# Fitting a small helical binder to MazF2

How can a small protein grip a surface that mixes charged groups, exposed backbone and nonpolar side chains? Covering a nonpolar patch releases water, but a polar group that loses its water needs a new partner. This is the problem posed by a site of strands and loops on MazF2, a probable endoribonuclease from Mycobacterium tuberculosis.

Target sequence: MRRGELWFAATPGGDRPVLVLTRDPVADRIGAVVVVALTRTRRGLVSELELTAVENRVPSDCVVNFDNIHTLPRTAFRRRITRLSPARLHEACQTLRASTGC

Starting binder, 66 residues long: MSEVERVREEISRGLRRAEELGLSSSNEVFRMLAPVLYGADNDVLIEAVQQLSPEERERFENAVFA

This is the structural model for those sequences.
């Protein structure tokens, strides 16, 4: 997996789509990969980034929820869905900064 | 039939099977969908989901994005 990719992966709460945050090339070599879970559209919190299905090539409209960060082993990744555009990945990074206060 | 219609039918069948078995948790429903979620081409999957009924789409989203 590579930074900015969306994958179906096994999280502690079950299998679900996640966004890979761990930077390249480290994401392919380290034992724990930092991800953020995708959830259904919520209240539009500062910690959320909305993804439309067609524009972002996800199965249905969803939200990247930066309050839901995990570290997963490489063996947890089931199937790659797509990769966010550089512009959308940049927005995801800005949302992460906002949600963490950095 | 088209690949899109075949994938849509497979999603519908998975949702129906989950209902028939009384599966209510998102993880259990996800397991009924996993073969199509992992096997279908992503562009086909996106189009197939758009062709689900509103009720089926809600159940799909609850299982996948729990």

All structures and outcomes here come from computation, and none has been tested at the bench. Each variant makes a few changes to the current lead, the best binder so far, and is compared with it.

## The aromatic contacts and their neighbors

What happens with Asn27Ser, Phe30Tyr and Phe65Leu? In helix 2, Asn27 hydrogen-bonds to the backbone of target Gly13, and Phe30 rests on target Phe8 and Asp15. Near the C terminus, Phe65 nestles among target Pro17, Leu38, Thr39, Arg40, Ser60 and Cys62. The variant comes out far behind in the prediction, with no reliable placement on the target. Leucine may fill the Phe65 pocket poorly, but its effect is not isolated.

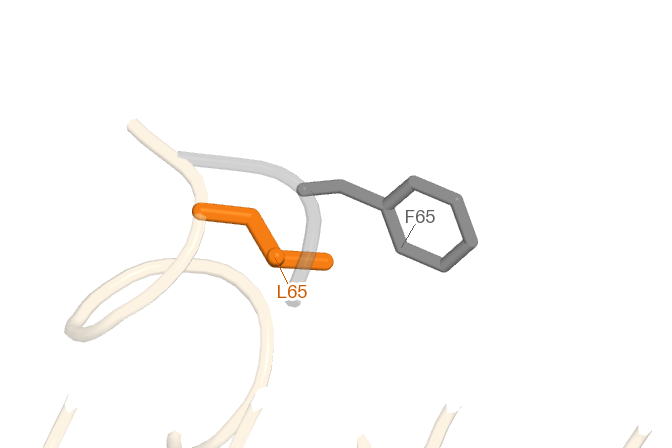
Phe65Leu, with the old binder laid onto the new pose, the old side chain gray and the new one orange; target residues, blue elsewhere, are too distant to draw. Here and below, any dashes link polar atoms that lie close in one sampled model; the text goes by what most predictions agree on, which may be fewer bonds.

How do Leu37Ile, Tyr38Leu and Ser53Pro fare? Leu37 and Tyr38 both touch target Phe8 and bond through their backbones to target Arg79. Tyr38 also meets target Arg78 and hydrogen-bonds to target Asp15, while loop residue Ser53 has no steady partner. The set is computed to be strongly unfavorable. Packing survives, but the Asp15 bond goes, as does one from binder Asn62 to target Arg40. The missing tyrosine hydroxyl may contribute, as may a loop stiffened by proline.

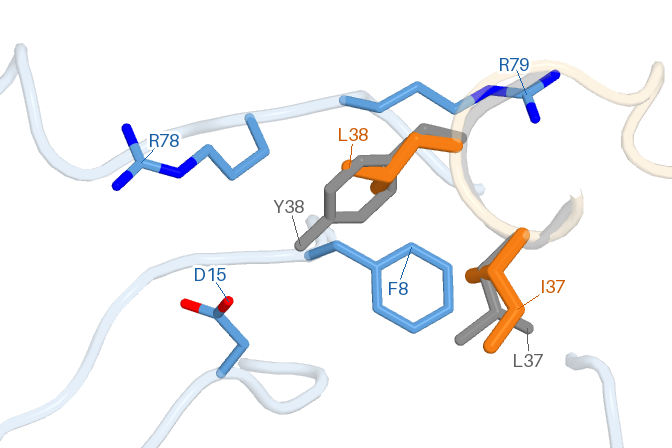
Tyr38Leu and Leu37Ile beside target Phe8, Asp15, Arg78 and Arg79.

What does added bulk do in Ile46Trp, Val49Ile and Val64Ile? In helix 3, Ile46 lies against target Arg57 and Val58, and Val49 grazes target Pro59 and Ser60. Val64, in helix 4, touches target Pro17. These changes are predicted to destabilize the complex severely. No dependable arrangement emerges, so crowding by tryptophan is only a guess.

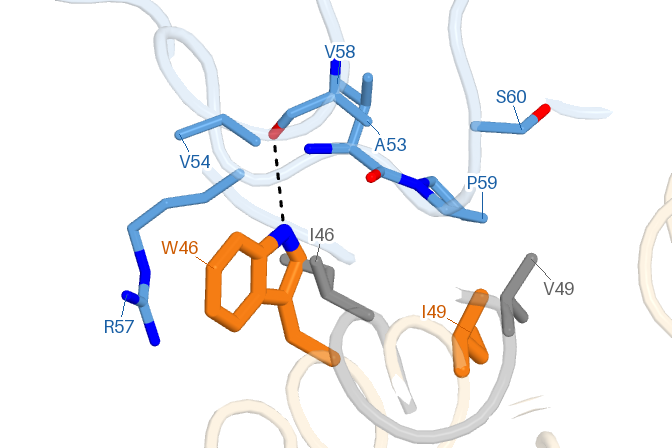
Ile46Trp and Val49Ile near target Ala53, Val54 and Arg57 through Ser60.

What follows from Gly14Ala, Asn27Asp and Val44Ala? Of these binder positions, only Asn27 has a steady contact, its bond to target Gly13. The prediction is essentially unchanged, and the starting design remains the current lead. Asp27 merely brushes target Gly14 and Asp15, while binder Tyr38 gains packing against target Arg79. The Gly13 bond therefore seems dispensable.

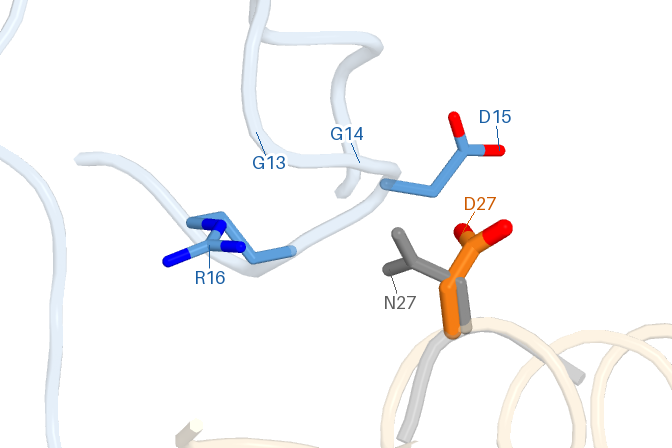
Asn27Asp beside target Gly13, Gly14, Asp15 and Arg16.

How does helix 4 respond to Phe60Trp and Asn62Trp? Phe60 sits on target Pro59, and Asn62 both touches and hydrogen-bonds to target Arg40. The pair is computed to be highly unfavorable. Trp60 makes only glancing contact, Trp62 touches the arginine without bonding, and binder Tyr38 loses its bond to target Asp15. The larger rings probably fit this surface less closely.

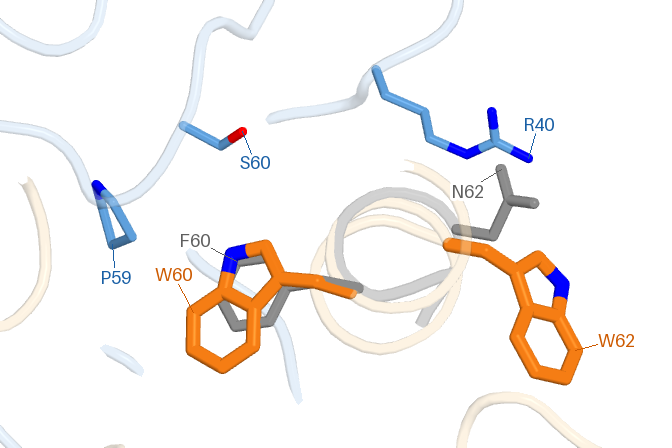
Asn62Trp and Phe60Trp with target Arg40, Pro59 and Ser60.

Where do Asn27Asp, Ala40Gln and Phe65Leu take the design? Asn27 bonds to target Gly13, the backbone of Ala40 bonds to target Arg79, and Phe65 fills its pocket. This variant falls far behind in the prediction, and its position on the target is uncertain. Because Asn27Asp is tolerated in an earlier variant, suspicion rests on the other two changes.

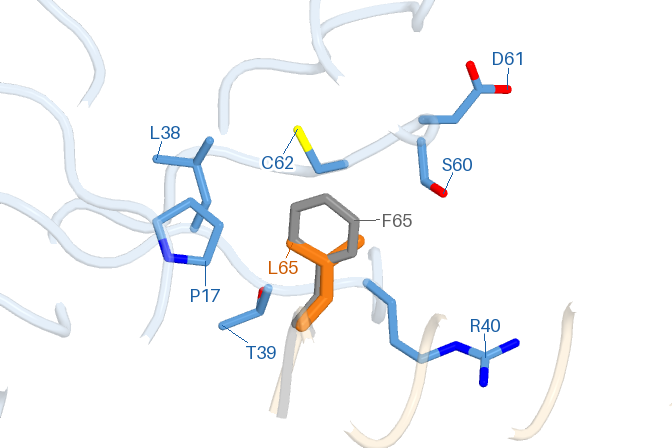
Phe65Leu among target Pro17, Leu38, Thr39, Arg40, Ser60 and Cys62.

What about Asn27Ser, Phe30Leu and Glu61Gln? Asn27 reaches target Gly13, Phe30 covers target Phe8 and Asp15, and Glu61 lies against target Arg40 while hydrogen-bonding to target Ser60. Together they are predicted to destabilize the complex greatly. Leu30 no longer reaches target Phe8, and binder Leu37 loses its bond to target Arg79. Gln61 now bonds to the backbone of target Asp61. Removing a ring and removing a negative charge beside arginine are both plausible costs.

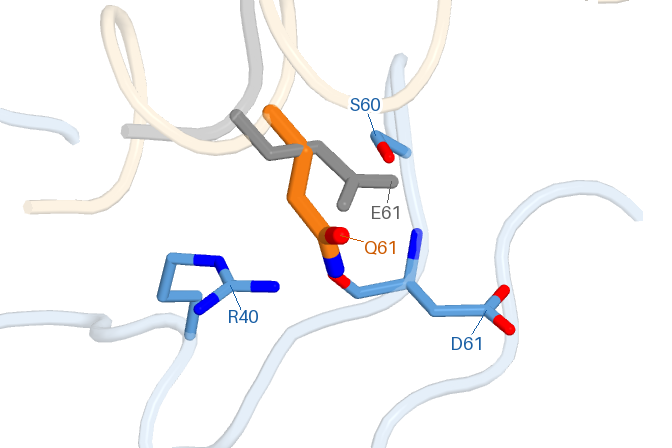
Glu61Gln with target Arg40, Ser60 and Asp61.

What comes of Tyr38Ile, Ala40Asp and Phe65Tyr? Tyr38 engages target Phe8, Asp15, Arg78 and Arg79, Ala40 also bonds to target Arg79, and Phe65 occupies the pocket by target Pro17. The computed effect is very unfavorable, and no trustworthy contacts can be read. Isoleucine removes a hydroxyl that has a partner, while Tyr65 adds one that may find none.

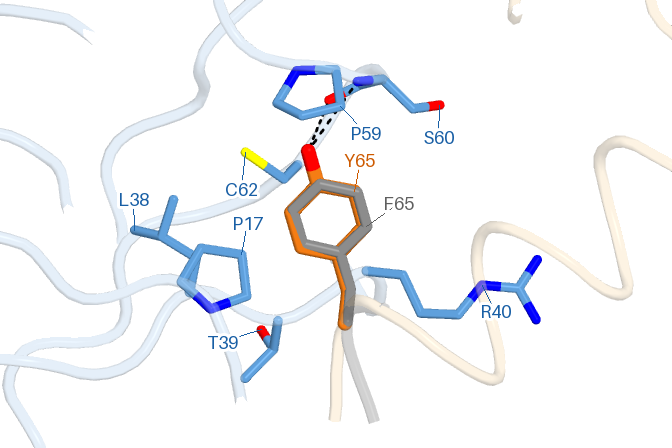
Phe65Tyr amid target Pro17, Leu38, Thr39, Arg40, Pro59, Ser60 and Cys62.

## Helix 3 and the acidic face of helix 4

What is the effect of Phe30Tyr, Gly39Ser and Asn42Ile? Phe30 contacts target Phe8 and Asp15, and Gly39 skims target Arg79. Asn42, in helix 3, hydrogen-bonds to the backbones of target Arg57 and Ile81. The variant comes out slightly ahead in the prediction and becomes the current lead. Tyr30 and Ser39 keep the old contacts, and Ile42 lies against target Arg57, Pro59 and Ile81. Nonpolar packing may offset the lost hydrogen bonds, which include those from binder Asn27 to target Gly13 and binder Tyr38 to target Asp15.

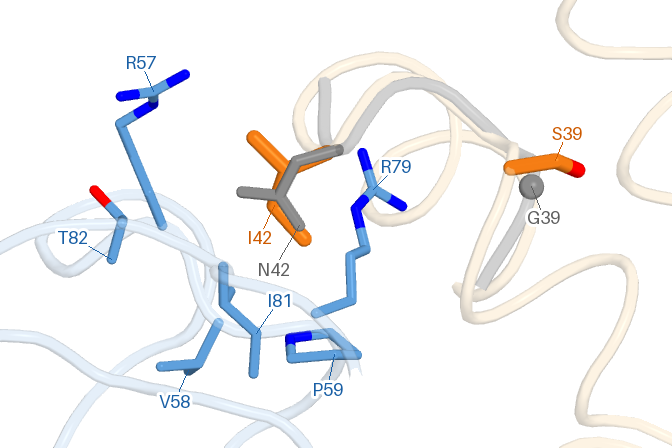
Asn42Ile and Gly39Ser near target Arg57, Pro59, Arg79 and Ile81.

How do Glu3Pro, Ser12Ala and Glu61Asp compare? The first two positions, in helix 1, have no lasting target contact. Glu61 bonds to target Ser60 and, in the current lead, forms a salt bridge with target Arg40. The variant comes out about level in the prediction and is not kept. Asp61 retains the serine bond without the salt bridge, and contacts elsewhere are both gained and lost, so a shorter acid appears tolerable.

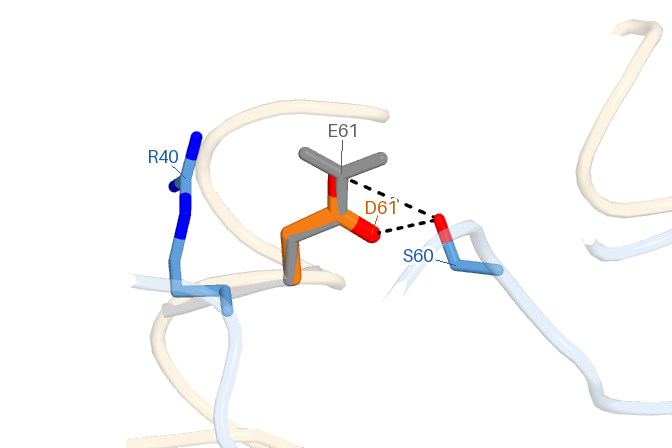
Glu61Asp beside target Arg40 and Ser60.

What if Glu58Asp accompanies Glu61Asp? Both glutamates form salt bridges with target Arg40. The pair is predicted to stabilize the complex and is carried forward. Asp58 keeps its salt bridge, while Asp61 touches the arginine and bonds to target Ser60. No new contact explains the gain, although shorter side chains may give up less freedom on binding.

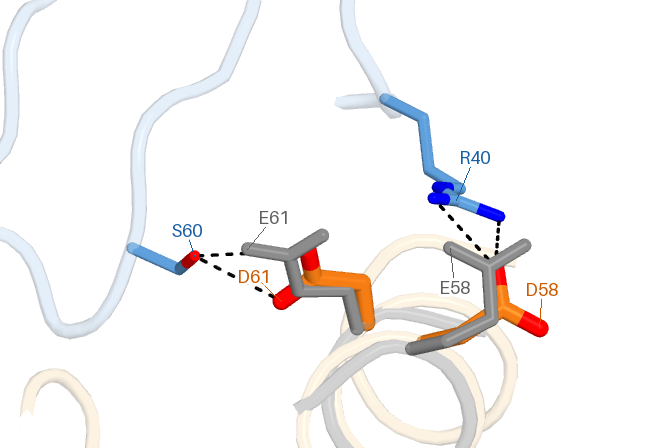
Glu61Asp and Glu58Asp with target Arg40 and Ser60.

How do Ile42Asn, Asp61His and Val64Ile play out? Ile42 now touches target Ile81, binder Asp61 meets target Arg40 and Ser60, and Val64 rests on target Pro17. The prediction puts this variant far behind. Asn42 recovers its bonds to the target backbone, and His61 and Ile64 keep the old partners. Target Arg40, however, loses its salt bridge to binder Asp58 and its backbone bond to binder Phe65, which may outweigh the recovery.

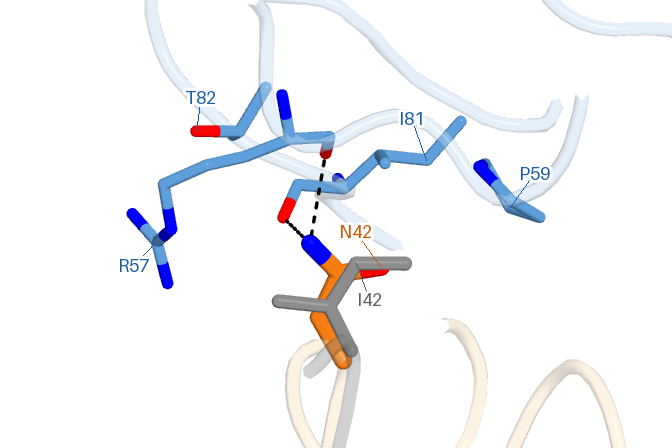
Ile42Asn near target Arg57, Pro59, Ile81 and Thr82.

What do Leu45Ile, Ile46Tyr and Ala66Leu bring? Leu45 leans on target Pro59, Ile46 fits against target Ala53, Arg57 and Val58, and Ala66 just reaches target Arg16. The combination is computed to be strongly unfavorable, leaving the binder without a credible docking position. As with tryptophan, a large ring at binder position 46 may not fit, though neither is tested alone.

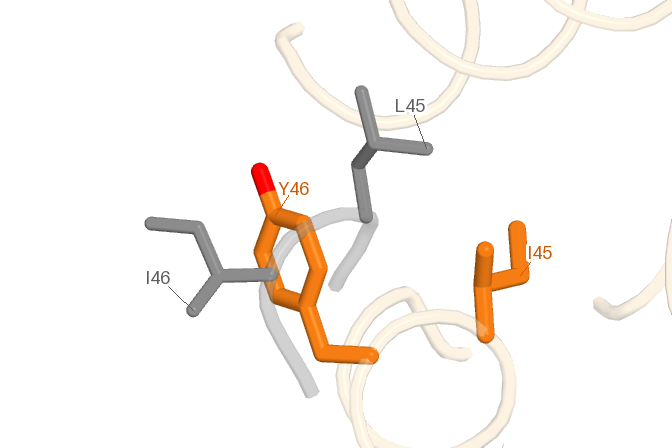
Ile46Tyr and Leu45Ile, with the old binder laid onto the new pose and no target residue near enough to draw.

And Tyr30Glu, Asp41Trp and Asp61Ser? Tyr30 covers target Phe8 and Asp15, Asp41 grazes target Arg79, and binder Asp61 contacts target Arg40 and Ser60. These changes are predicted to destabilize the complex sharply, and the new interface cannot be read with confidence. Glu30 could repel target Asp15, while the other changes remove acids near target arginines.

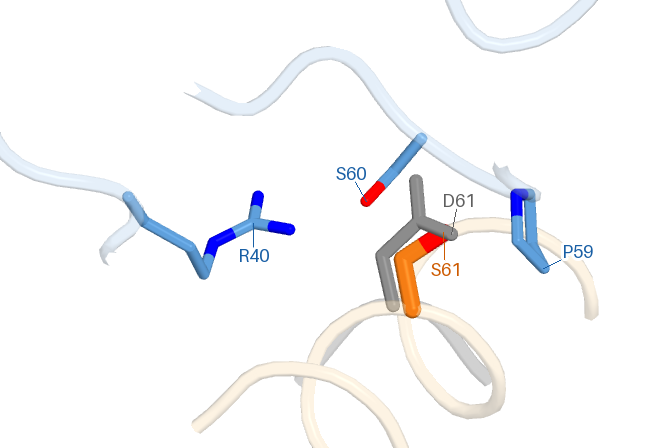
Asp61Ser near target Arg40, Pro59 and Ser60, with the old binder laid onto the new pose.

## The C-terminal end and its surroundings

What results from Glu9Leu, Glu28Asp and Ala66Pro? Glu9 and Glu28 have no steady target partners, and the terminal Ala66 only brushes target Arg16. The set is computed to be favorable, and all three changes enter the current lead. Pro66 settles against that arginine, and its backbone hydrogen-bonds to target Thr39. Proline's ring may hold the chain end in a suitable shape, though the other changes could help indirectly.

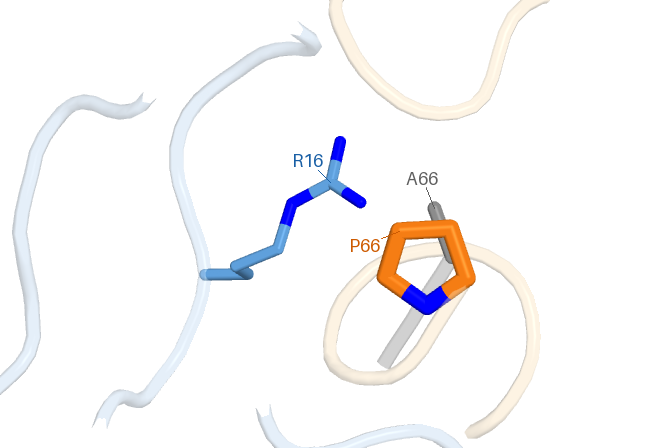
Ala66Pro beside target Arg16.

How does the binder take Arg57Asn, Asp61Gln and Phe65Ile? Its own Arg57 and Asp61 both bond to target Ser60, while Phe65 fills the pocket and pairs its backbone with that of target Arg40. The variant comes out behind in the prediction. Asn57 loses contact, and Gln61 bonds to target Arg40 instead of the serine. Ile65 reaches most of the pocket but lacks the backbone bond, suggesting that it is only a partial substitute.

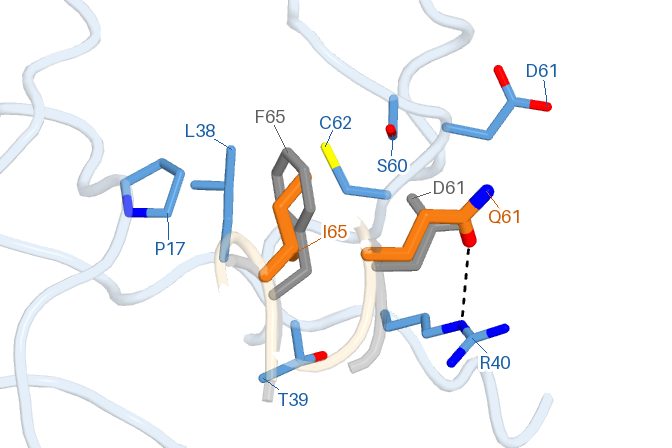
Phe65Ile and Asp61Gln among target Pro17, Leu38, Arg40, Ser60 and Cys62.

What happens under Tyr30His, Leu37Tyr and Pro66Glu? Tyr30 and Leu37 share target Phe8, and Pro66 engages target Arg16 and Thr39. A large destabilization of the complex is predicted. His30 and Tyr37 preserve the old contacts, but Glu66 makes only a backbone bond to target Arg16, and binder Phe65 loses its backbone bond to target Arg40. This fits the idea that proline helps position the chain end.

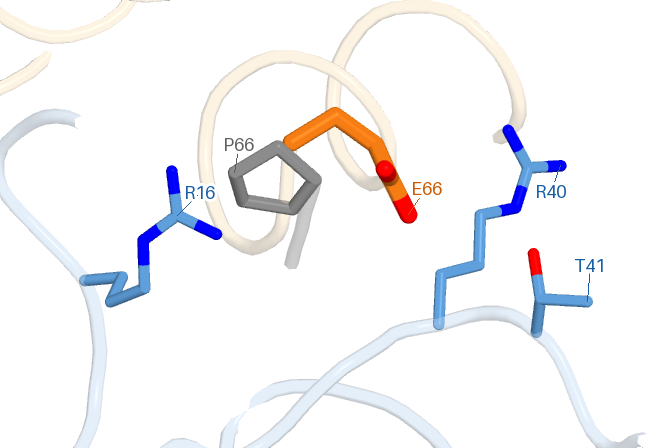
Pro66Glu with target Arg16, Arg40 and Thr41.

Where do Asp43Trp, Asp58Glu and Phe65Gly leave the complex? Asp43 and Asp58 form salt bridges with target Arg57 and Arg40, respectively, and Phe65 sits in its pocket. The variant lands far behind in the prediction, with no convincing bound arrangement. Glycine would leave the pocket empty and tryptophan cannot form a salt bridge, so either could be costly.

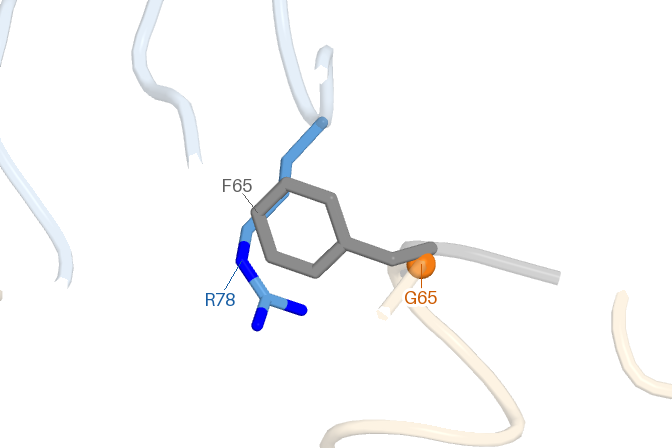
Phe65Gly with target Arg78, the old binder laid onto the new pose.

What do Ser39Arg, Asp58Glu and Asp61Glu do? Ser39 skims target Arg79, Asp58 pairs with target Arg40, and binder Asp61 bonds to target Ser60. The computed effect is roughly neutral, so the current lead stays. Arg39 remains peripheral, and Glu58 almost loses the target's Arg40 as Glu61 takes over the salt bridge. The acids may compensate for each other, which cautions against a strict preference for aspartate.

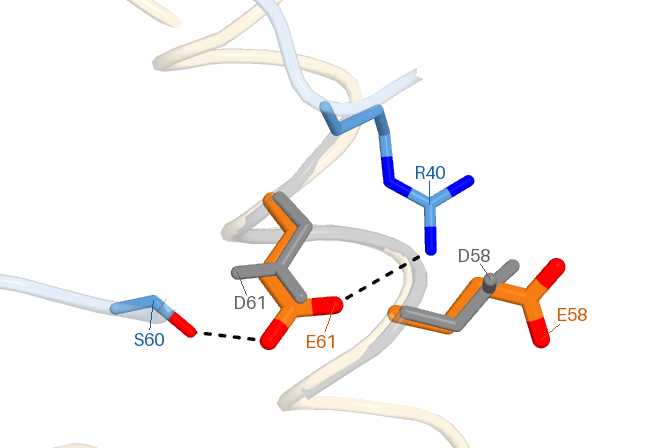
Asp61Glu and Asp58Glu beside target Arg40 and Ser60.

## The whole interface

The best design carries Glu9Leu, Glu28Asp, Phe30Tyr, Gly39Ser, Asn42Ile, Glu58Asp, Glu61Asp and Ala66Pro. It comes out far ahead of the start in the prediction, with a confidently modelled interface.

Final binder: MSEVERVRLEISRGLRRAEELGLSSSNDVYRMLAPVLYSADIDVLIEAVQQLSPEERDRFDNAVFP

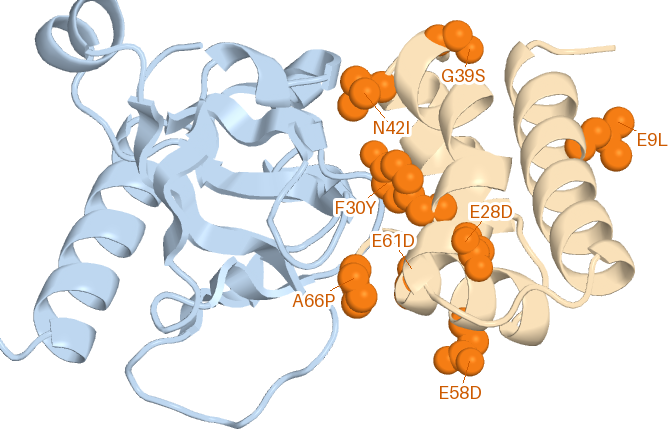
The final complex, with the target pale blue, the binder pale orange and side chains that differ from the start as orange spheres.

Because changes always come in groups, preferences at single positions are inferences. The predictions favor binder Phe65 in the pocket around target Pro17, Leu38 and Cys62, followed by Pro66 against target Arg16. Around target Arg40 and Ser60, they favor acids at binder positions 58 and 61, supported by hydrogen bonds from binder Arg57 and Asn62.

Over target Phe8, they favor phenylalanine or tyrosine at binder position 30, together with binder Leu37 and Tyr38. In helix 3, the favored set is aliphatic Ile42, Leu45 and Ile46, plus Asp43 to pair with target Arg57. The predictions argue against replacing Phe65, trading the rings at binder positions 30 and 38 for aliphatic side chains, removing the charge at 61, or placing bulkier rings at 46, 60 and 62.